# Editing a nanobody against a HIT domain protein

The target is a HIT domain-containing protein from Pseudomonadota, possibly a single domain of it: MTEFRLDPRLENDSVPLVDFGLCSVRLMKDGNYPWLVMIPRKNDVTEIIDLAPIEQIVLMEEIGQVSKVLKSITACQKLNVAALGNMVPQLHVHVIARFESDAAWPGPVWGAVPARAYEAQSLEDLVEGLQIALLG

The starting binder is a nanobody of 113 residues: DVQLQASGGGSVQAGGSLRLSCVASQNISIFLTVGWYRQVPGSQRERVALIIGEYTIYAGSVEGRFTISRDNAKNSIYLQMNNLKPEDSAVYYCRASYPDSYWGQGTQVTVSS

Co-folded model of the target and the binder:
Amino acid sequence: MTEFRLDPRLENDSVPLVDFGLCSVRLMKDGNYPWLVMIPRKNDVTEIIDLAPIEQIVLMEEIGQVSKVLKSITACQKLNVAALGNMVPQLHVHVIARFESDAAWPGPVWGAVPARAYEAQSLEDLVEGLQIALLG
Amino acid sequence: DVQLQASGGGSVQAGGSLRLSCVASQNISIFLTVGWYRQVPGSQRERVALIIGEYTIYAGSVEGRFTISRDNAKNSIYLQMNNLKPEDSAVYYCRASYPDSYWGQGTQVTVSS
Repeated sequence: MTEFRLDPRLENDSVPLVDFGLCSVRLMKDGNYPWLVMIPRKNDVTEIIDLAPIEQIVLMEEIGQVSKVLKSITACQKLNVAALGNMVPQLHVHVIARFESDAAWPGPVWGAVPARAYEAQSLEDLVEGLQIALLG
Repeated sequence: DVQLQASGGGSVQAGGSLRLSCVASQNISIFLTVGWYRQVPGSQRERVALIIGEYTIYAGSVEGRFTISRDNAKNSIYLQMNNLKPEDSAVYYCRASYPDSYWGQGTQVTVSS
């Protein structure tokens, strides 16, 4: 009966893509960057070390899979992979495609520019394409 | 400020082929998704084909008959349409996007029985 609960801030700031064995994968609504977030579906987990050792291995494998897909789809110049929990303590891992031309380069994306909404059709198409790529 | 110019439409007999082209005013490599849509008067615009990265998505009604491609060096998106049917008759629109959408003006395809 212990249902996993996604933090409302993560839910509000992103749209769902796919669920892997451990993580839910979501697309962040900020269209300045192709920005995925991965949330292990474990309650009361705030740090990577709160996961069992086998779950930490699975997390890294799922990060690798998401990273391969995002790099392939975007042809980005770099990936940023980060877990930042000061504002949202629930463990979540960002996987962000970075370009030298993007709004924050060479710095991190947080605080660089205001979020930019996706146009609705653009979001729909990107979600469908990412779902196909992540499940493939 | 991105402009797309669609061309290559025309009239063709059923079973025939057409190749649509769409040329962008800017480098299309900056767009994550590019695609073709079509619309018959009185209906909603429907997605025909989409490229996202190395993946393609086709409407079921055109799968196996249509092929979308992009040529980033020429800032162009193509739709090869084979074995055309009367129900393929529509105005075809190209689109490039991320995060906003930019649409071409459309090119008419008419397939006679």

All structures and binding effects here are computed estimates, and none has been tested experimentally. Residues are numbered sequentially along each chain, without an antibody scheme.

The nanobody sits along the target's C-terminal helix. Its CDR2 residues Ile52, Tyr55 and Ile57 cover a largely nonpolar patch that includes target Ile73, Leu126 and Ile132. Binder Arg47 and Arg95 pair with acidic residues around target Asp125, while CDR3 reaches the loops holding target Gly31 and Tyr118. Each round edits the template, meaning the best design so far.

Round 1. Tyr55Leu replaces a CDR2 ring that rests on target Ile73 and Ala133. The prediction, in summary: a neutral change, so the template stays. Leucine touches target Gly129 and Ile132 instead, apparently trading one nonpolar contact for another.

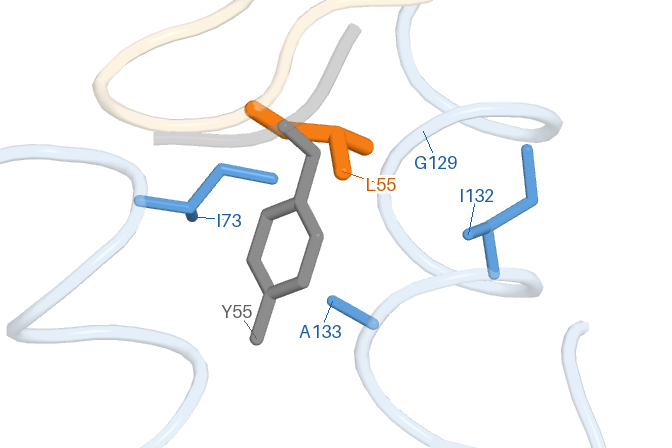
Tyr55Leu near target Ile73, Gly129, Ile132 and Ala133, with the old side chain gray, the new one orange and target residues blue. These views use one predicted model apiece and draw its polar contacts as dashes; the text counts only contacts that most of the models share.

Round 2. Leu50Arg and Ile57Val change CDR2, where the leucine meets target Asp125 and the isoleucine meets Glu128 and Ile132. Honestly, the modeled mutant looks like a wash and is not kept. Arginine forms salt bridges with target Asp125 and Glu128, while valine hardly reaches its neighbors. A gain may be canceling a loss.

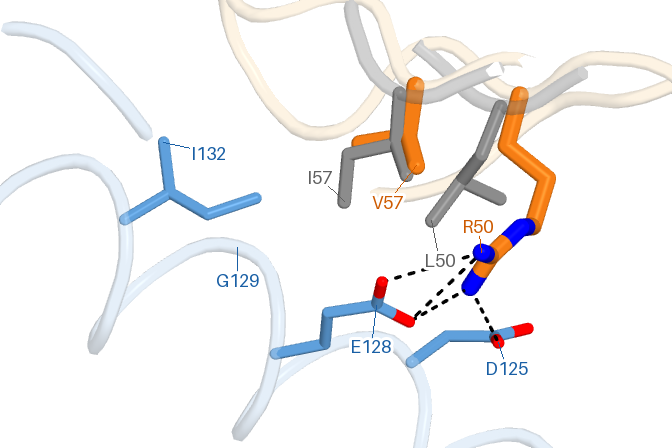
Leu50Arg and Ile57Val with target Asp125, Glu128 and Ile132.

Round 3. Pro99Ser alters a CDR3 residue lying against target Gly31, Arg116 and Tyr118. The model reports unaltered binding, and proline stays. Serine hydrogen-bonds to target Gly31 and preserves the backbone bonds to Glu119 and Ser122, which suggests the proline ring is dispensable.

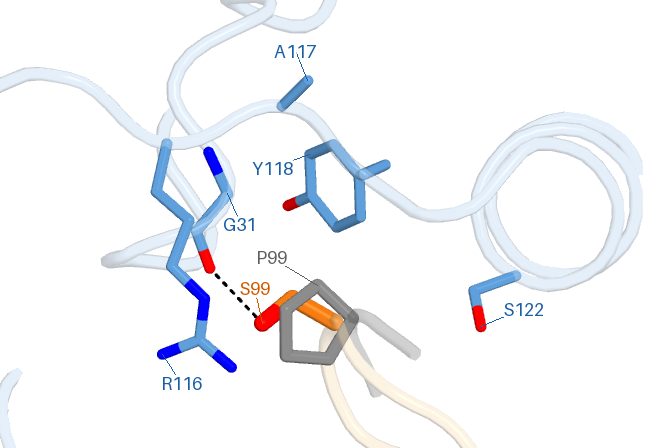
Pro99Ser with target Gly31, Tyr118 and Ser122.

Round 4. Leu32Phe enlarges a CDR1 residue touching target Pro34 and Thr74. The complex is predicted to form about as readily, leaving the template unchanged. The ring keeps both contacts and adds target Phe99, so there seems to be room for bulk but little reward.

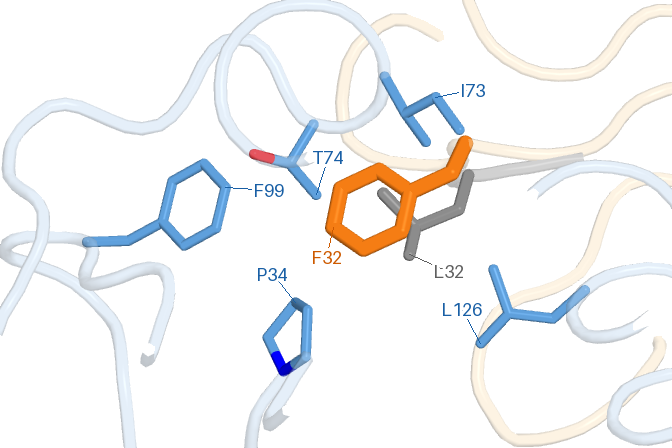
Leu32Phe with target Pro34, Thr74 and Phe99.

Round 5. Glu54Met replaces a CDR2 residue that hydrogen-bonds to target Ser72. Predicted affinity holds, and the edit is set aside. Methionine only grazes that serine, implying that the hydrogen bond contributes little.

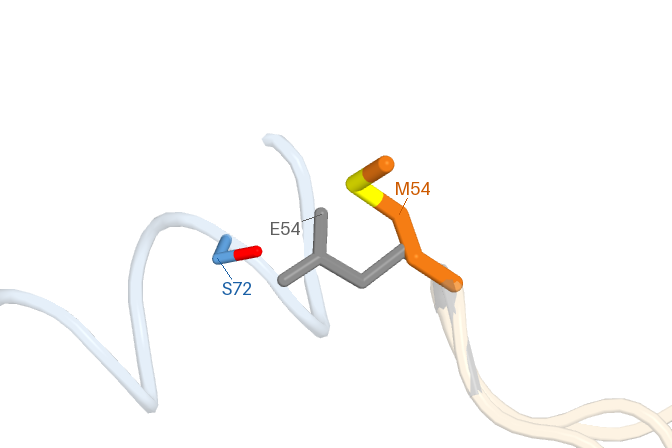
Glu54Met with target Ser72.

Round 6. Gly53Glu adds a side chain where CDR2 just brushes target Ile73. It leaves the nanobody a far weaker predicted binder and is dropped. Glutamate presses against that isoleucine, while binder Leu32 loses target Pro34 and Thr74. A charge beside a nonpolar group is probably costly, and the turn may also need glycine's flexibility.

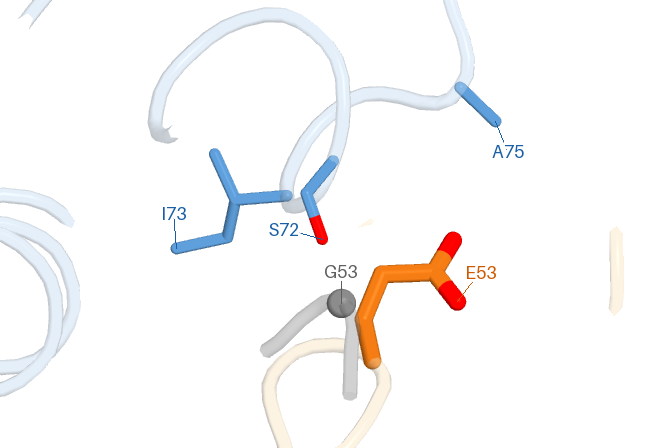
Gly53Glu with target Ser72, Ile73 and Ala75.

Round 7. Pro99Arg returns to the proline beside target Gly31, Arg116 and Tyr118. The computed verdict: an improvement, and this becomes the template. Arginine hydrogen-bonds to target Asn32 and, through its backbone, to Arg116, despite the nearby like charge. The backbone bonds to target Glu119 and Ser122 disappear. Since serine makes no difference here, longer reach is a likelier explanation than the removal of proline.

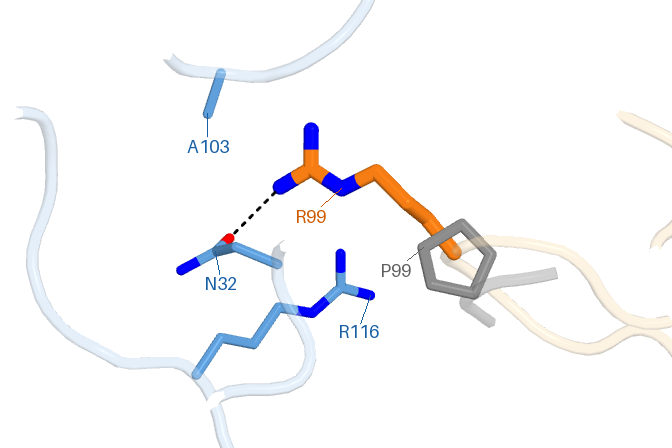
Pro99Arg with target Asn32, Ala103 and Arg116, the old binder overlaid on the new pose.

Round 8. Thr33Met and Tyr55Leu come together. The CDR1 threonine has no lasting contact, and the tyrosine lies on target Ile73 and Ala133. Honestly, this mutant looks like an improvement in the model, and both edits join the template. Methionine settles against target Ser122, Asp125 and Leu126, while leucine covers Gly129 and Ile132. The new methionine contacts are a plausible cause, given that Tyr55Leu was neutral alone, but that was on a different template, so the credit stays with the pair.

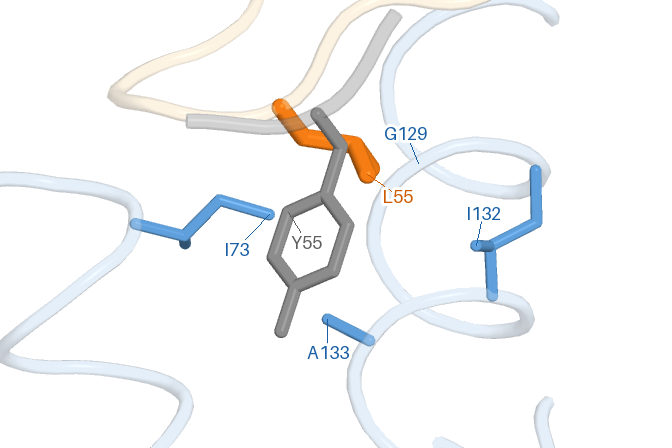
Tyr55Leu with target Ile73, Gly129, Ile132 and Ala133.

Round 9. Leu55Phe changes the contact with target Gly129 and Ile132, and Arg95Gly removes a CDR3 side chain salt-bridged to target Glu119 and Asp125. The model reports severely impaired binding, so neither is kept. Phenylalanine shifts to target Ala133, and glycine holds on to nothing. The lost salt bridges are a likely cost, though the two edits cannot be separated here.

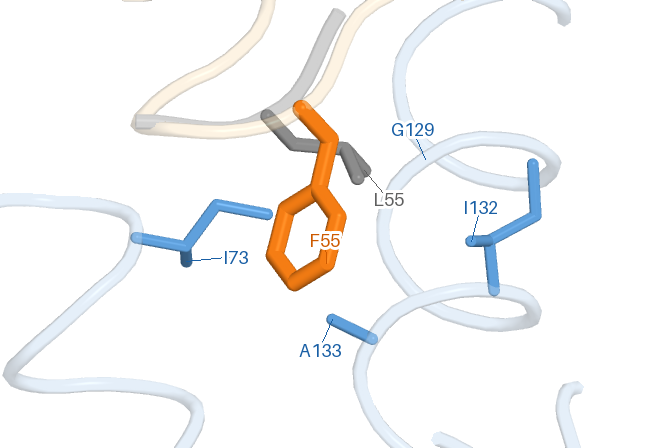
Leu55Phe with target Gly129, Ile132 and Ala133.

Round 10. Ile52Phe is paired with Tyr98Leu. The isoleucine sits on target Ile73, Leu126 and Gly129, and the CDR3 tyrosine lies among target Gly31, Pro34 and Tyr118. The complex is expected to form much less readily, and the template stands. Phenylalanine adds target Leu130, while leucine loses the tyrosine's hydrogen bonds and most of its contact. Crowding at one site, a gap at the other, or both could be responsible.

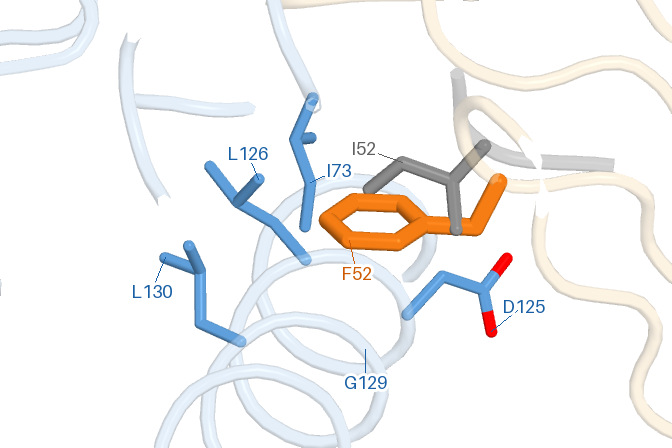
Ile52Phe with target Ile73, Leu126, Gly129 and Leu130.

Round 11. Leu50Ile moves the branch point of a side chain touching target Asp125. As a result, predicted affinity decreases, and leucine stays. Isoleucine still meets that aspartate, but binder Ile52 loses target Gly129. Branching close to the backbone may disturb the neighboring fit.

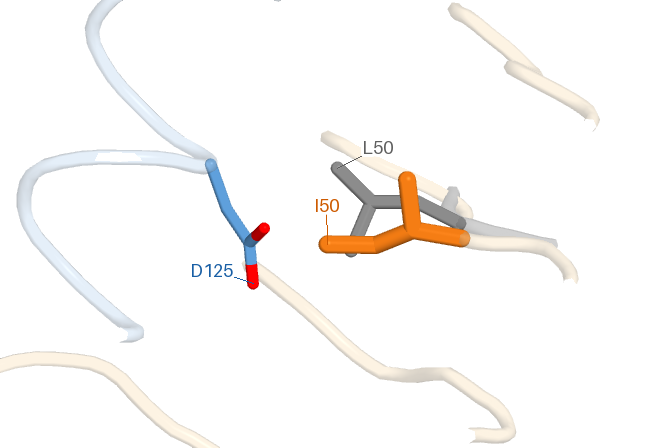
Leu50Ile with target Asp125.

Round 12. Ile52Met puts a flexible chain where isoleucine meets target Ile73, Leu126 and Gly129. This leaves a weaker binder in the model and is discarded. Methionine touches the same residues, so its own contacts do not explain the decline.

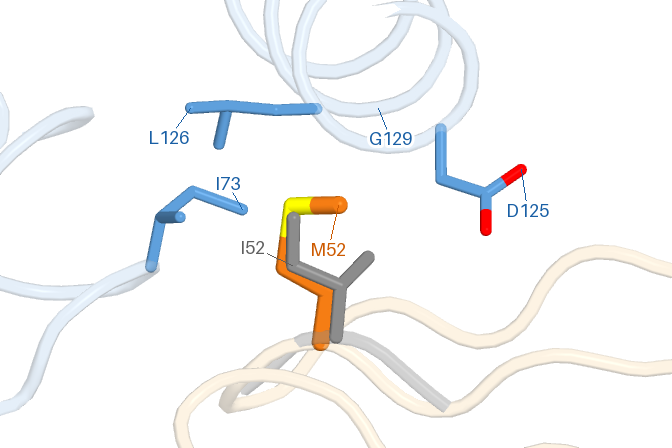
Ile52Met with target Ile73, Leu126 and Gly129.

Round 13. Tyr98Phe takes the hydroxyl off a residue that hydrogen-bonds to the backbone of target Gly31 and Tyr33. The predicted result: a neutral change, so tyrosine remains. Phenylalanine gives up those bonds and rests against target Pro34 and Phe99. An aromatic ring alone appears to be enough here.

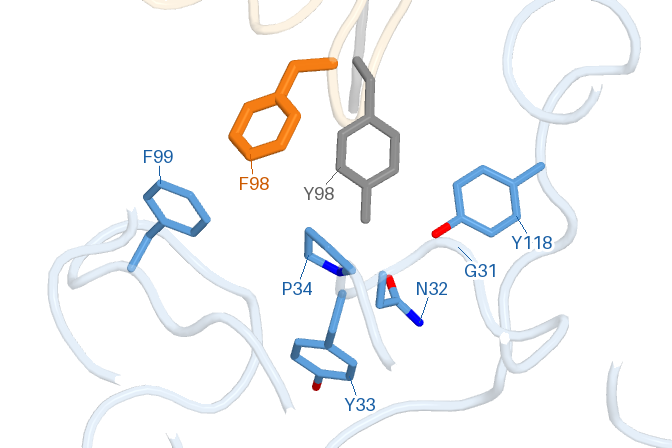
Tyr98Phe with target Gly31, Tyr33, Pro34 and Phe99.

Round 14. Ile57Tyr enlarges the CDR2 residue lying on target Glu128 and Ile132. Frankly, the modeled mutant looks like a big step backward and is dropped. Tyrosine retains only target Ile132, and binder Leu55 loses target Gly129. Because the smaller valine was tolerated alongside Leu50Arg, the ring may simply be too bulky to sit against this helix.

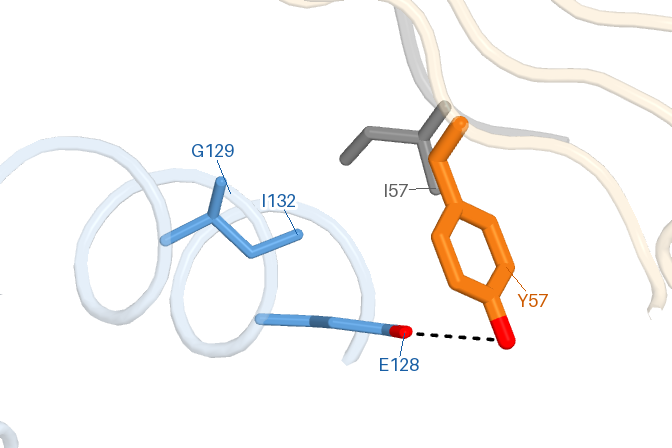
Ile57Tyr with target Glu128, Gly129 and Ile132.

Round 15. Arg95Asn swaps out the arginine that pairs with target Glu119 and Asp125 and also contacts Gln121 and Ser122. The model reports impaired binding, so arginine is retained. Asparagine makes no persistent contact, probably because it lacks both the length and the charge to engage the acidic patch.

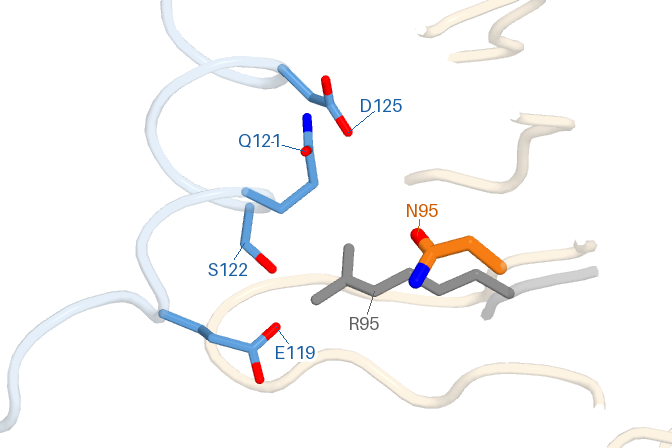
Arg95Asn with target Glu119, Gln121, Ser122 and Asp125.

Round 16. Leu50Asn places a polar group where leucine leans on target Asp125. The complex is predicted to form far less readily, and the edit is rejected. Asparagine hydrogen-bonds to the aspartate, but binder Arg47 loses its salt bridge to that same residue. The new bond seems a poor exchange for that pairing and for leucine's nonpolar bulk.

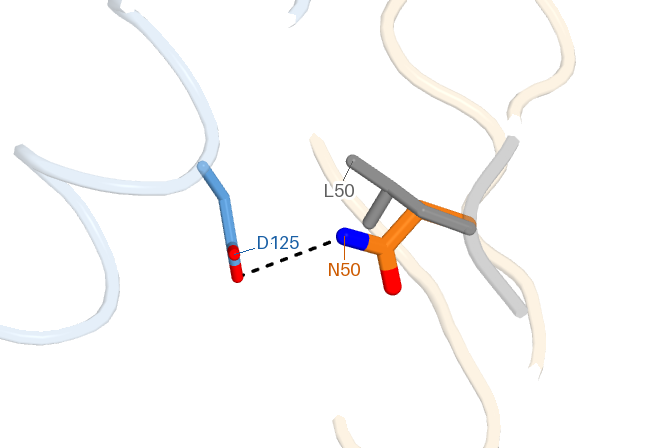
Leu50Asn with target Asp125.

Round 17. Leu32Val shortens the CDR1 residue touching target Thr74. Computed affinity decreases, so leucine stays. Valine keeps the contact, but binder Tyr98 loses its hydrogen bonds to target Gly31 and Tyr33. Those bonds looked dispensable in round 13, so their loss may be only a sign of loops shifting around a smaller side chain.

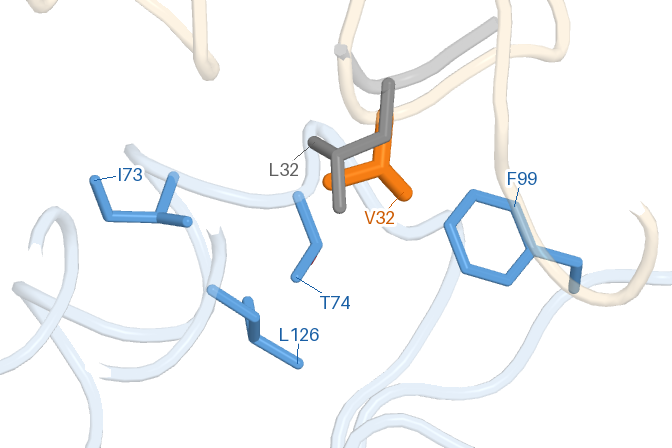
Leu32Val with target Ile73, Thr74 and Phe99.

Round 18. Leu32Thr changes the same contact with target Thr74, and Ser97Pro replaces a CDR3 residue that skims target Ser122. Together they leave a much weaker predicted binder, and neither is adopted. Threonine hydrogen-bonds to the backbone of target Ser72 and Ile73, and proline meets Ser122 and Asp125. However, binder Met33, Leu50 and Ile52 each lose some contact with the helix, suggesting that the new interactions come at the expense of the wider fit.

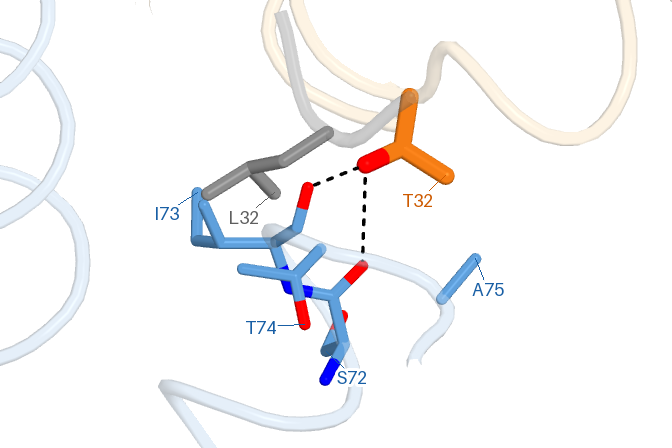
Leu32Thr with target Ser72, Ile73 and Thr74, the old binder overlaid on the new pose.

The best design is the template from round 8, carrying Thr33Met, Tyr55Leu and Pro99Arg. Its interface is modeled with confidence, and it is predicted to bind far better than the start.

Its sequence is: DVQLQASGGGSVQAGGSLRLSCVASQNISIFLMVGWYRQVPGSQRERVALIIGELTIYAGSVEGRFTISRDNAKNSIYLQMNNLKPEDSAVYYCRASYRDSYWGQGTQVTVSS

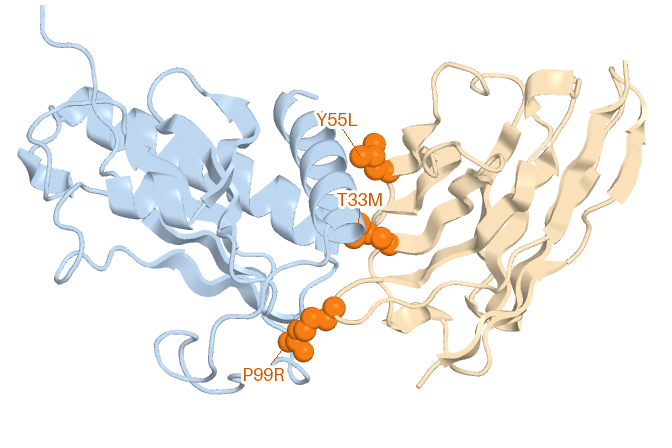
The final complex, with the target pale blue, the binder pale orange and the side chains changed from the start as orange spheres.

So what does this target want? The predictions favor a binder that covers its C-terminal helix with medium-sized nonpolar side chains: Met33, Leu50, Ile52, Leu55 and Ile57. Beside them, binder Arg47 and Arg95 supply long, positive side chains for target Glu119, Asp125 and Glu128, although of the two only Arg95 was varied. Toward the target's loops, the models favor an aromatic ring at binder position 98, a residue as large as leucine or phenylalanine at 32, and arginine at 99, which ends up against target Asn32 and Asp102.

The same predictions argue against glutamate in place of binder Gly53, tyrosine at 57, a short neutral residue at 95, and asparagine at 50. Even conservative swaps, such as isoleucine at 50, methionine at 52 or valine at 32, lower the expected affinity. On this surface, side-chain shape appears to count for more than an extra hydrogen bond.